The target was the Spi protease inhibitor domain-containing protein from Prevotella sp. 885.

Target sequence: MVVSLFFRKFAAKIRLMQVSKKILNFVSENLGSAYSVSPIGEMDGDSCFSAYIKNEKTGFPVALVLDSNGKITDFEGFLALDVIASFKKN

Starting nanobody, numbered sequentially along its chain: EVQLVESGGGLVQPGGSLRLSCAASGYSISGMIMGWYRQAPGKGREFVAAINSGGNTQYADSVKGRFTISRDNSKNTVYLQMNSLRAEDTAVYYCAAFEFDDEVPVYWGQGTQVTVSS

Predicted starting complex, target first:
């Protein structure tokens, strides 16, 4: 039990280490420290991420798209789900 | 890994009703956002409805007031109640499960056909 929880937290930390510092700074400054960030894939060369509150019961995630120029675009509500759902082919 | 199996599709007359079910296995859906998407022939897959783990919902404008998404975590199942069906609702309906703390953030079902025809 404890080992399984540790492995899942460790795997989540490894995946988060693939997230650019620019995205992490954007999330902390614009969304807040309660948000976790996960990479979801690439779209036409742009890096895409989901930002969400773990165990959130009242909200929906935010999708973030980082282009090659360093610009971040955010998507909220069902538009965020649409962005995330488009990466089923990762 | 989550496996999703949709059922309840079929042929129905305009103005009729259908209830779709999506049974999940492999993982509990209780912490996931669950959704329904649909794809008509020759078109892209489009958002229909979503429900989060707390029961909050979102709907596409085209289905608001006619469709209701719900979940029963004890049966590991999500539903789509479709009322006042129209010809433009004809599509394959797909269940989706969103797990953001996973390398694969979205799991898809195989789809179930809904045909609205007089």
């Amino acid at each position: 039990m404890v080992v399984s929880l540790f492995f899942r937290k460790f795997a989540a930390k490894i995946r988060l280490m693939q997230v650019s510092k620019k995205i992490l700074n954007f999330v902390s400054e614009n969304l807040g420290s309660a948000y976790s960030v996960s990479p979801i894939g690439e779209m036409d060369g742009d890096s895409c991420f989901s930002a969400y509150i773990k165990n959130e019961k009242t909200g929906f995630p935010v999708a973030l798209v980082l282009d090659s120029n360093g610009k971040i675009t955010d998507f909220e509500g069902f538009l965020a789900l649409d962005v995330i759902a488009s990466f089923k082919k990762n | 890994e989550v496996q999703l199996v949709e059922s309840g599709g079929g042929l129905v007359q305009p103005g009729g009703s259908l209830r779709l079910s999506c049974a999940a296995s492999g993982y509990s859906i209780s912490g996931m956002i669950m959704g329904w998407y649909r794809q008509a022939p020759g078109k892209g897959r489009e958002f229909v409805a979503a429900i989060n783990s707390g029961g909050n919902t979102q709907y596409a404008d085209s289905v608001k007031g006619r469709f209701t998404i719900s979940r029963d975590n004890s049966k590991n199942t999500v539903y789509l109640q479709m009322n006042s069906l129209r010809a433009e609702d004809t599509a394959v309906y797909y269940c989706a499960a969103f797990e953001f703390d996973d390398e694969v953030p979205v799991y898809w079902g195989q789809g179930t056909q809904v045909t609205v025809s007089s």

All structures and outcomes here were predicted by computation, and none was measured experimentally.

## Variant 1: F100M

The F100M variant was predicted to bind about as well as the parent sequence, here the starting design, and was not kept. In CDR3, methionine covered target Y52, P61 and I84 as phenylalanine had, although the backbone hydrogen bond to target S38 disappeared. A flexible hydrophobic chain apparently could stand in for the ring.

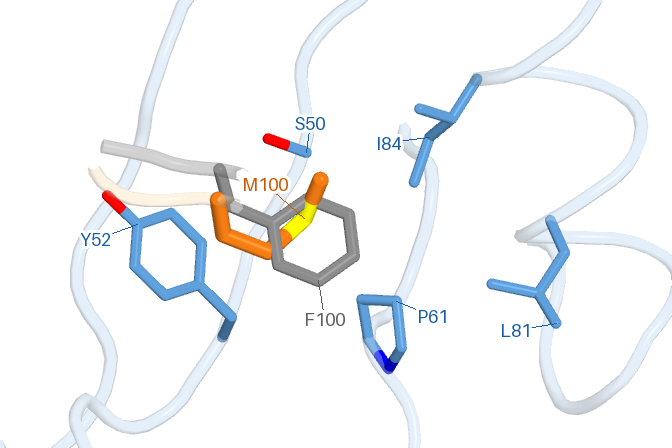
F100M near target Y52, P61 and I84, with the old side chain gray, the new one orange and target residues blue. In every panel, a dashed line is a polar contact in that particular model; the description keeps to bonds found in a majority of the models.

## Variant 2: Q58L/F100M/D101N

With Q58L/F100M/D101N introduced, we saw tighter predicted binding, and this became the parent sequence. In CDR2, leucine lay against target F60 and G77, giving up glutamine's hydrogen bond to the target F78 backbone. In CDR3, M100 retained only target P61, while N101 lost the salt bridge to target K54. A better nonpolar match at binder position 58 may have outweighed these losses, though this variant alone could not apportion credit.

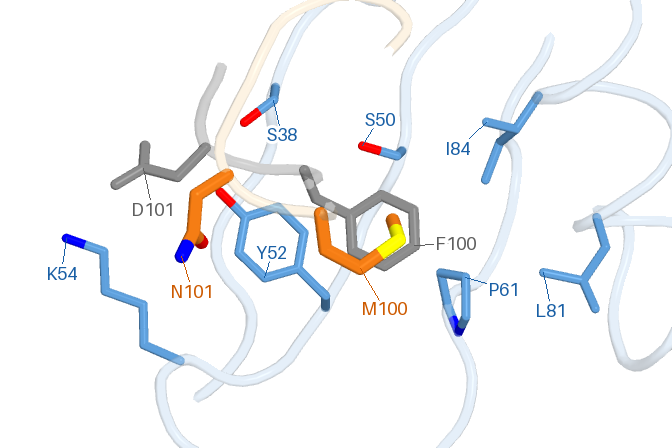
F100M and D101N with target Y52, K54, P61 and I84.

## Variant 3: S53T/N56G

S53T/N56G appeared detrimental to predicted binding and was dropped. In CDR2, T53 only grazed the target, much as serine had, while glycine removed the side chain that had rested on target T58. That loss, or a floppier loop, may have mattered more than the backbone hydrogen bond M100 regained to target Y52.

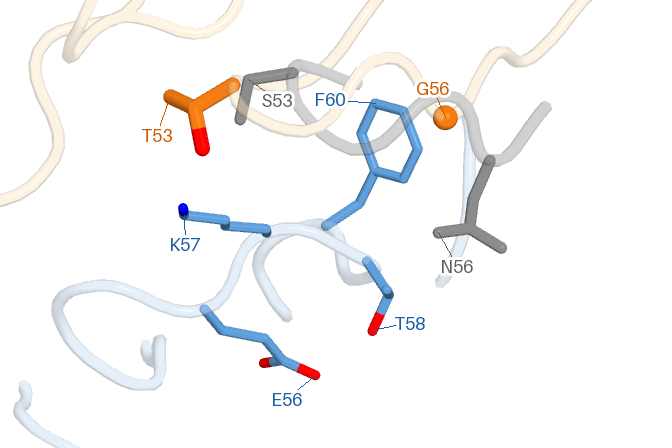
S53T and N56G beside target E56, K57, T58 and F60.

## Variant 4: L58Q

For the L58Q variant, predicted affinity fell relative to the parent sequence, so leucine stayed. This reversion isolated binder position 58. Glutamine still met target F60 and G77 and recovered its hydrogen bond to the target F78 backbone. That bond probably did not repay the cost of stripping water from an amide beside an aromatic surface.

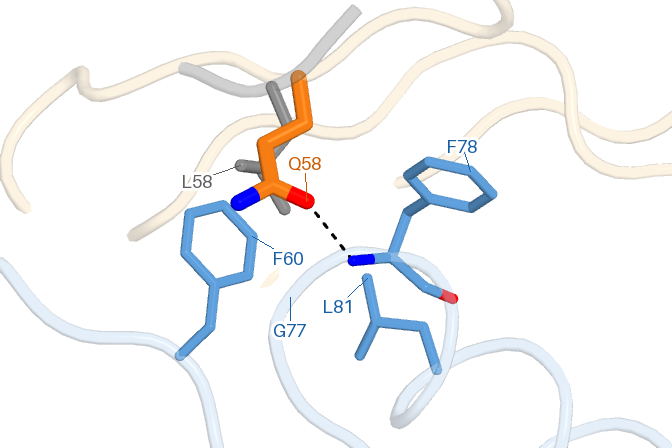
L58Q among target F60, G77, F78 and L81.

## Variant 5: N52S/E99D

Against the target, the N52S/E99D form was predicted to perform better than the parent sequence, and replaced it. In CDR2, serine kept the packing on target T58 and F60 and the hydrogen bond to the target K57 backbone, but lost those to target T58 and G59. Binder I33 gained contact with target Y52. Neither residue at CDR3 position 99 steadily touched the target, and the contacts did not reveal which edit helped.

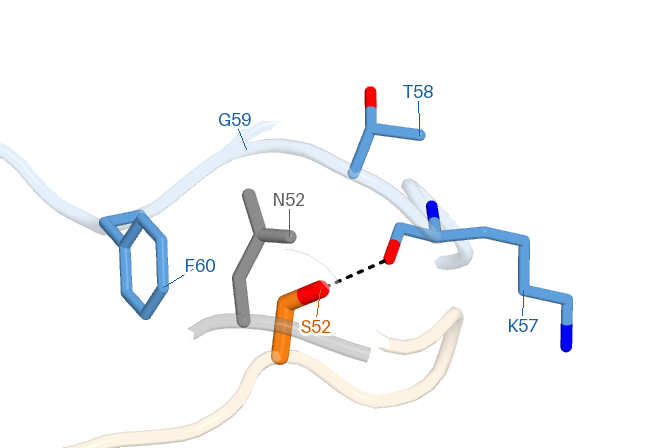
N52S against target K57, T58, G59 and F60.

## Variant 6: A50Y/S53D/L58T

The binder carrying A50Y/S53D/L58T fell far short of the parent sequence in predicted binding and was discarded. Where alanine had hardly reached the target, Y50 pressed on target F78 and L81 and hydrogen-bonded to the target D82 backbone. Binder D53 made no lasting contact, and binder T58 left target F60 and G77 for F78. The pose shifted, and S52 lost its bond to target K57. Tyrosine's bulk may have displaced CDR2, but its effect was not isolated.

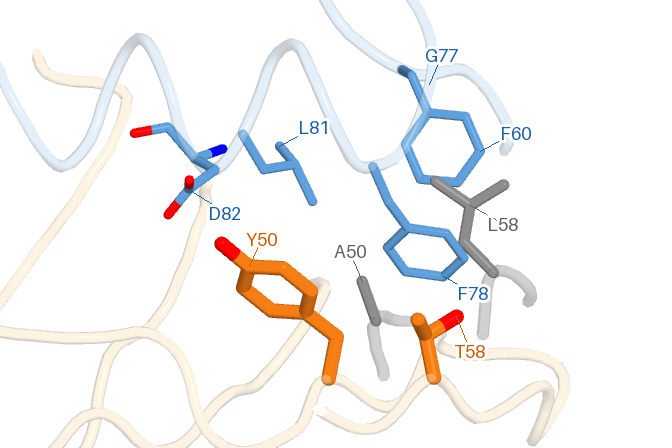
A50Y and L58T with target F60, F78, L81 and D82.

## Variant 7: S52D/N56S

The S52D/N56S variant was a far weaker predicted binder than the parent sequence and was not kept. Aspartate bonded to the backbone of target G59 instead of K57, and both edited CDR2 residues lost their packing on target T58, with N56's hydrogen bond going too. A looser grip on this target loop was a plausible cause, though neither edit could be blamed alone.

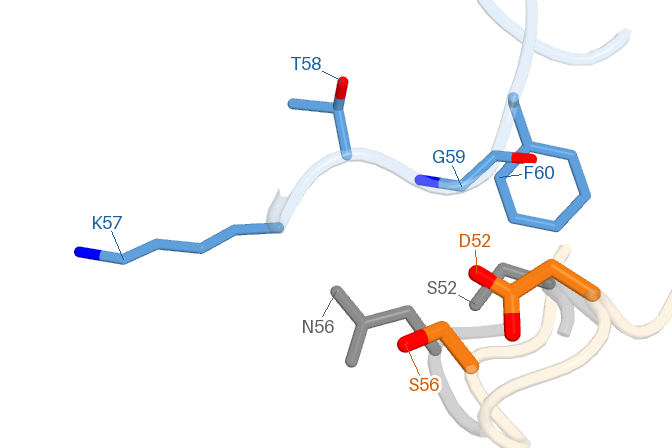
S52D and N56S beside target K57, T58, G59 and F60.

## Variant 8: A50I/G55K

Introducing A50I/G55K gave much looser predicted binding, and the parent sequence stood. In CDR2, A50 had only brushed target F60 and L81, and G55 target K57. The variant could not be placed reliably, so its contacts offered no explanation. Crowding by isoleucine was one possibility, and backbone strain or charge repulsion from lysine another.

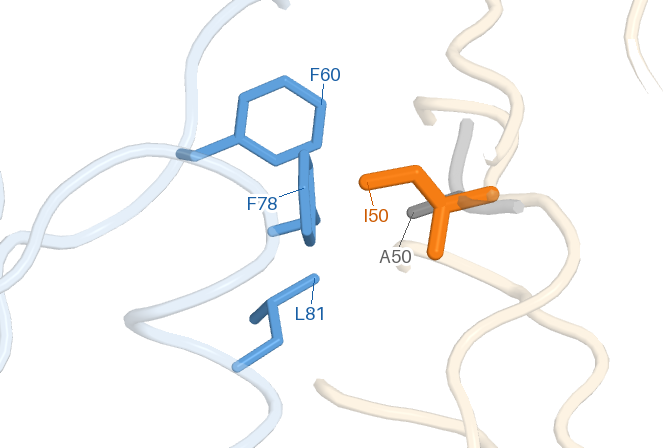
A50I with target F60, F78 and L81.

## Variant 9: S53R/L58E

S53R/L58E appeared harmful to modelled binding and was set aside. Arginine turned a glancing CDR2 contact into packing on target K57 and hydrogen bonds to the backbone of target E56 and K57. Glutamate took leucine's place against target F60 and G77. Partly burying a charge there may have cost more than the new contacts returned, in keeping with the glutamine result.

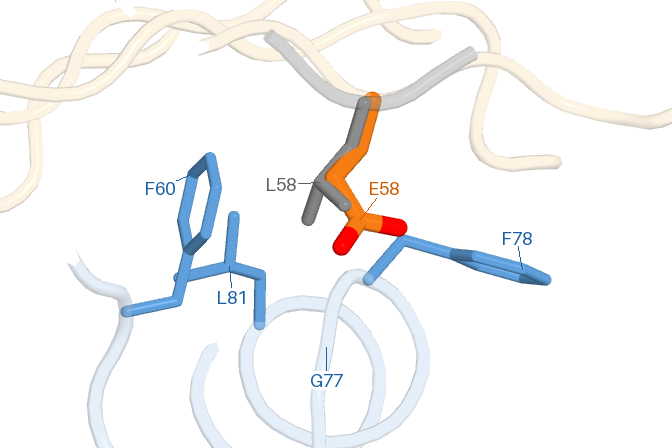
L58E among target F60, G77, F78 and L81.

## Variant 10: M100V

For the M100V variant, computed affinity stayed about level, and methionine was retained. Methionine had spanned target Y52, P61 and I84, whereas the shorter valine reached only P61. Binder V104 picked up target Y52 and I84, suggesting that CDR3 could cover this patch in more than one way.

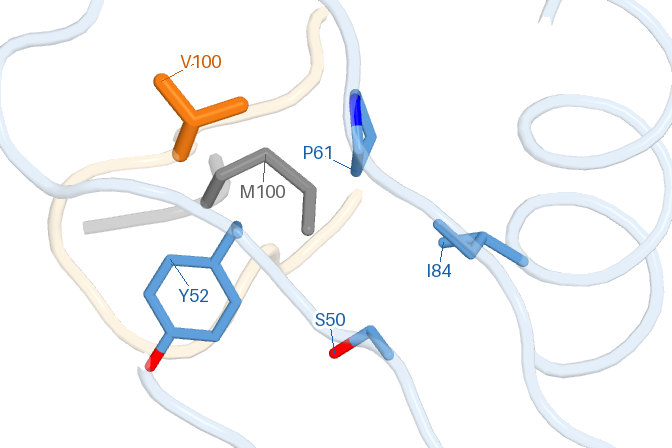
M100V near target S50, Y52, P61 and I84.

## Variant 11: L58P/E103Q

The L58P/E103Q form performed far worse than the parent sequence in the predictions and was dropped. Proline kept contact with target F60 but lost G77, while CDR3 position 103 lost only a faint touch on target S38. Proline restricts the backbone and lacks an amide hydrogen, so it may have distorted CDR2, although E103Q could also have contributed.

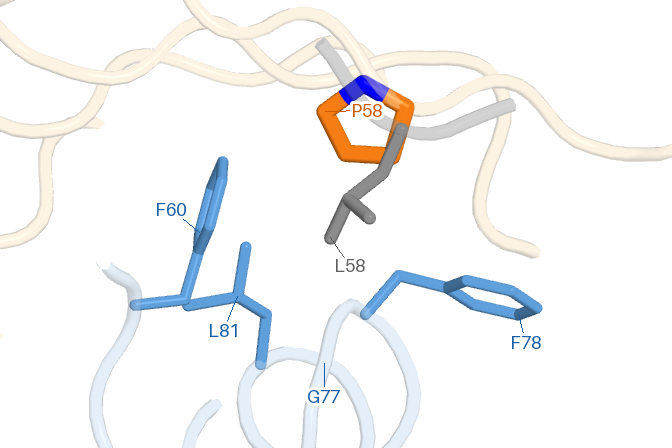
L58P with target F60, G77, F78 and L81.

## Variant 12: G54Q/M100I/V106W

Carrying G54Q/M100I/V106W, the binder was predicted to underperform the parent sequence by a wide margin, and the edits were discarded. Previously, G54 had bonded backbone to backbone with target K57, M100 had covered the patch around target P61, and V106 had rested on target A85. No dependable pose emerged to show what changed. Tryptophan may have been too bulky, but any of the edits could have been responsible.

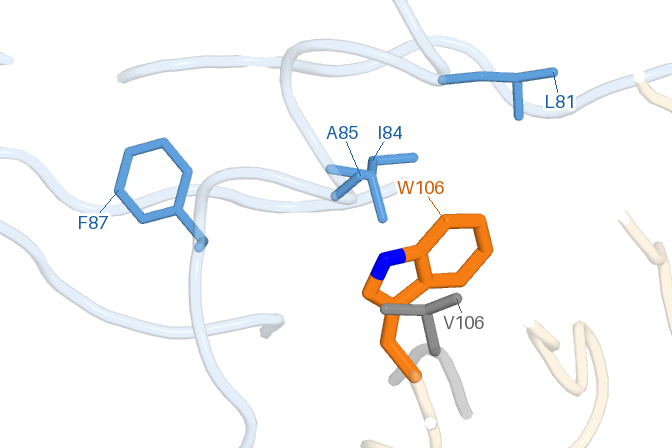
V106W with target L81, I84, A85 and F87.

## Variant 13: P105Y

The P105Y variant was a stronger predicted binder and became the parent sequence. Tyrosine only skimmed target K88, as proline had skimmed target F87. Elsewhere in CDR3, however, D102 gained a salt bridge with target K54 and a backbone hydrogen bond to target S38, while I33 in CDR1 exchanged target P61 for L81. The benefit was probably indirect, with the loss of proline letting CDR3 settle differently.

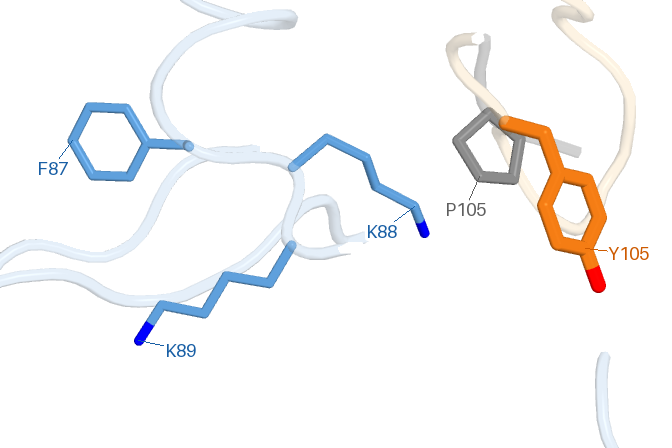
P105Y near target F87, K88 and K89.

## Variant 14: N56H

With N56H introduced, predicted binding held steady, and asparagine stayed. Histidine preserved this CDR2 residue's packing on target T58 but not its hydrogen bond to that residue's backbone, suggesting that the bond was dispensable.

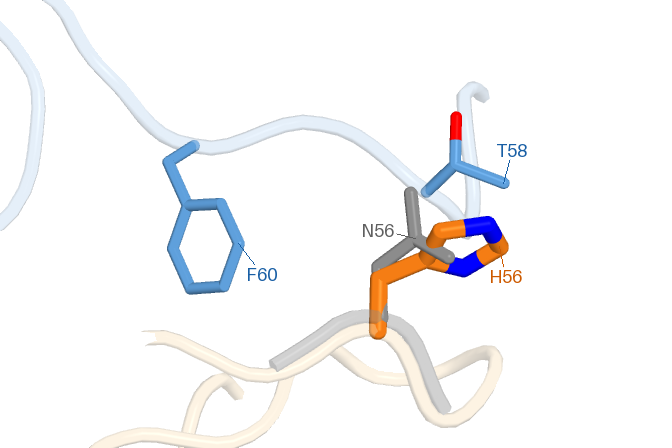
N56H beside target T58 and F60.

## Variant 15: S30D/G54K

S30D/G54K appeared inconsequential for predicted binding and was not carried forward. CDR1 position 30 had no stable contact before or after. The new CDR2 lysine kept glycine's backbone bond with target K57 and lay along target K57 and T58, while binder S52 and N56 lost their packing on target T58. Gains and losses may have cancelled.

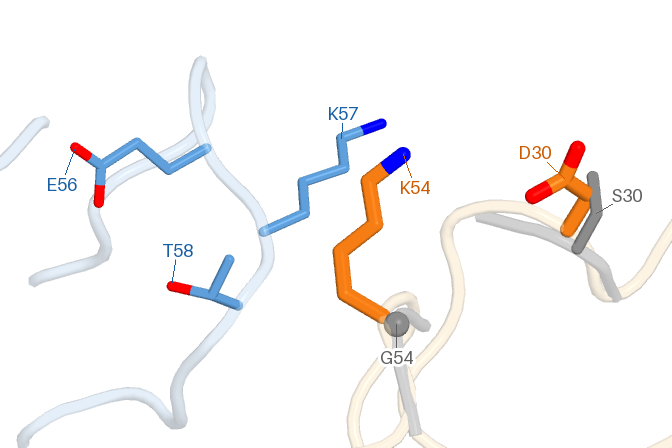
S30D and G54K with target E56, K57 and T58.

## Variant 16: D102E

For the D102E variant, expected affinity remained level with the parent sequence, which was retained. The longer glutamate kept the CDR3 backbone hydrogen bond to target S38 but lost the salt bridge with target K54. That bridge was therefore unlikely to explain the benefit of P105Y by itself.

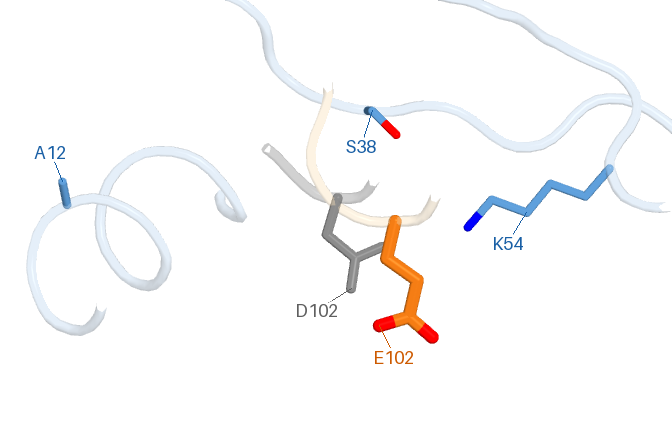
D102E with target A12, S38 and K54.

## Variant 17: S52E/G55I/L58I

The S52E/G55I/L58I form was predicted to perform on a par with the parent sequence and was not adopted. I58 matched leucine's contacts with target F60, G77 and F78, and I55 made no steady contact. E52 bonded to the backbone of target G59 instead of K57, while binder G54 and N56 let go of target K57 and T58. Thus neither an acid at binder position 52 nor lost contact with target T58 seemed sufficient to explain the S52D/N56S result.

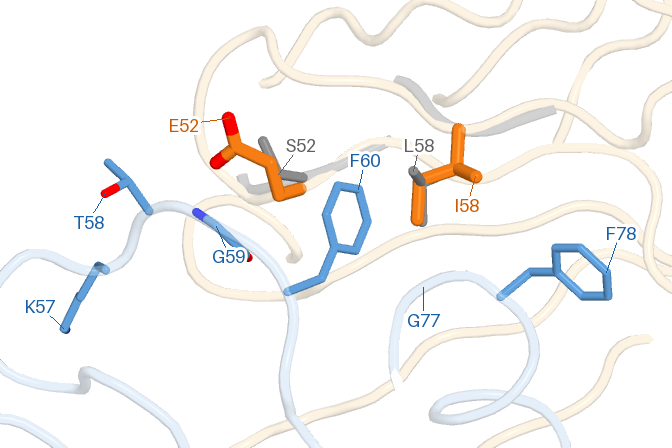
S52E and L58I with target K57, G59, F60, G77 and F78.

## The final design and what the predictions favored

The best design was variant 13, which carried N52S/Q58L/E99D/F100M/D101N/P105Y. It had a confidently modelled interface and was predicted to bind far better than the starting nanobody.

Final sequence: EVQLVESGGGLVQPGGSLRLSCAASGYSISGMIMGWYRQAPGKGREFVAAISSGGNTLYADSVKGRFTISRDNSKNTVYLQMNSLRAEDTAVYYCAAFDMNDEVYVYWGQGTQVTVSS

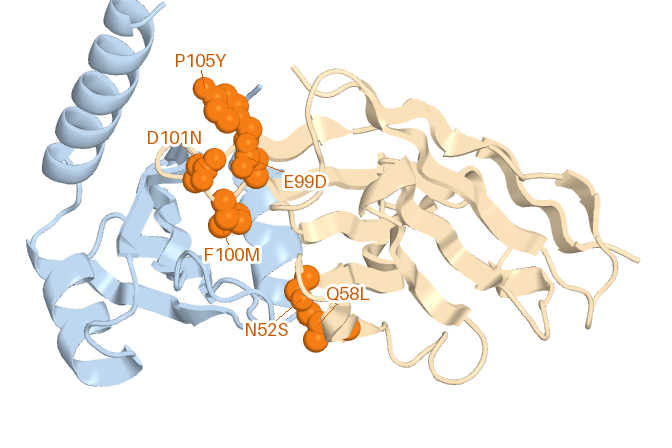
The final complex, with the target pale blue, the binder pale orange and side chains that differ from the start as orange spheres.

The predictions favored a largely hydrophobic interface. Binder I33 met target Y52, F60 and L81, F47 met target F78, and F98 covered target L81, I84 and A85, while Y37 hydrogen-bonded to target D82. None of these binder positions was varied. The clearest preference was for an aliphatic side chain at binder position 58, where leucine beat glutamine and isoleucine was tolerated alongside other edits. Binder position 100 accepted phenylalanine, methionine or valine against target P61.

Around this core, the favored binder held the backbone of target K57 and T58 through small or polar residues, namely S52, G54 and N56, and had tyrosine rather than proline at position 105. Individual hydrogen bonds and salt bridges were poor guides to predicted affinity. The models argued against polar residues or proline at binder position 58, bulk at 50 and a shortened side chain at 56, although, apart from L58Q, those warnings rested on combined edits.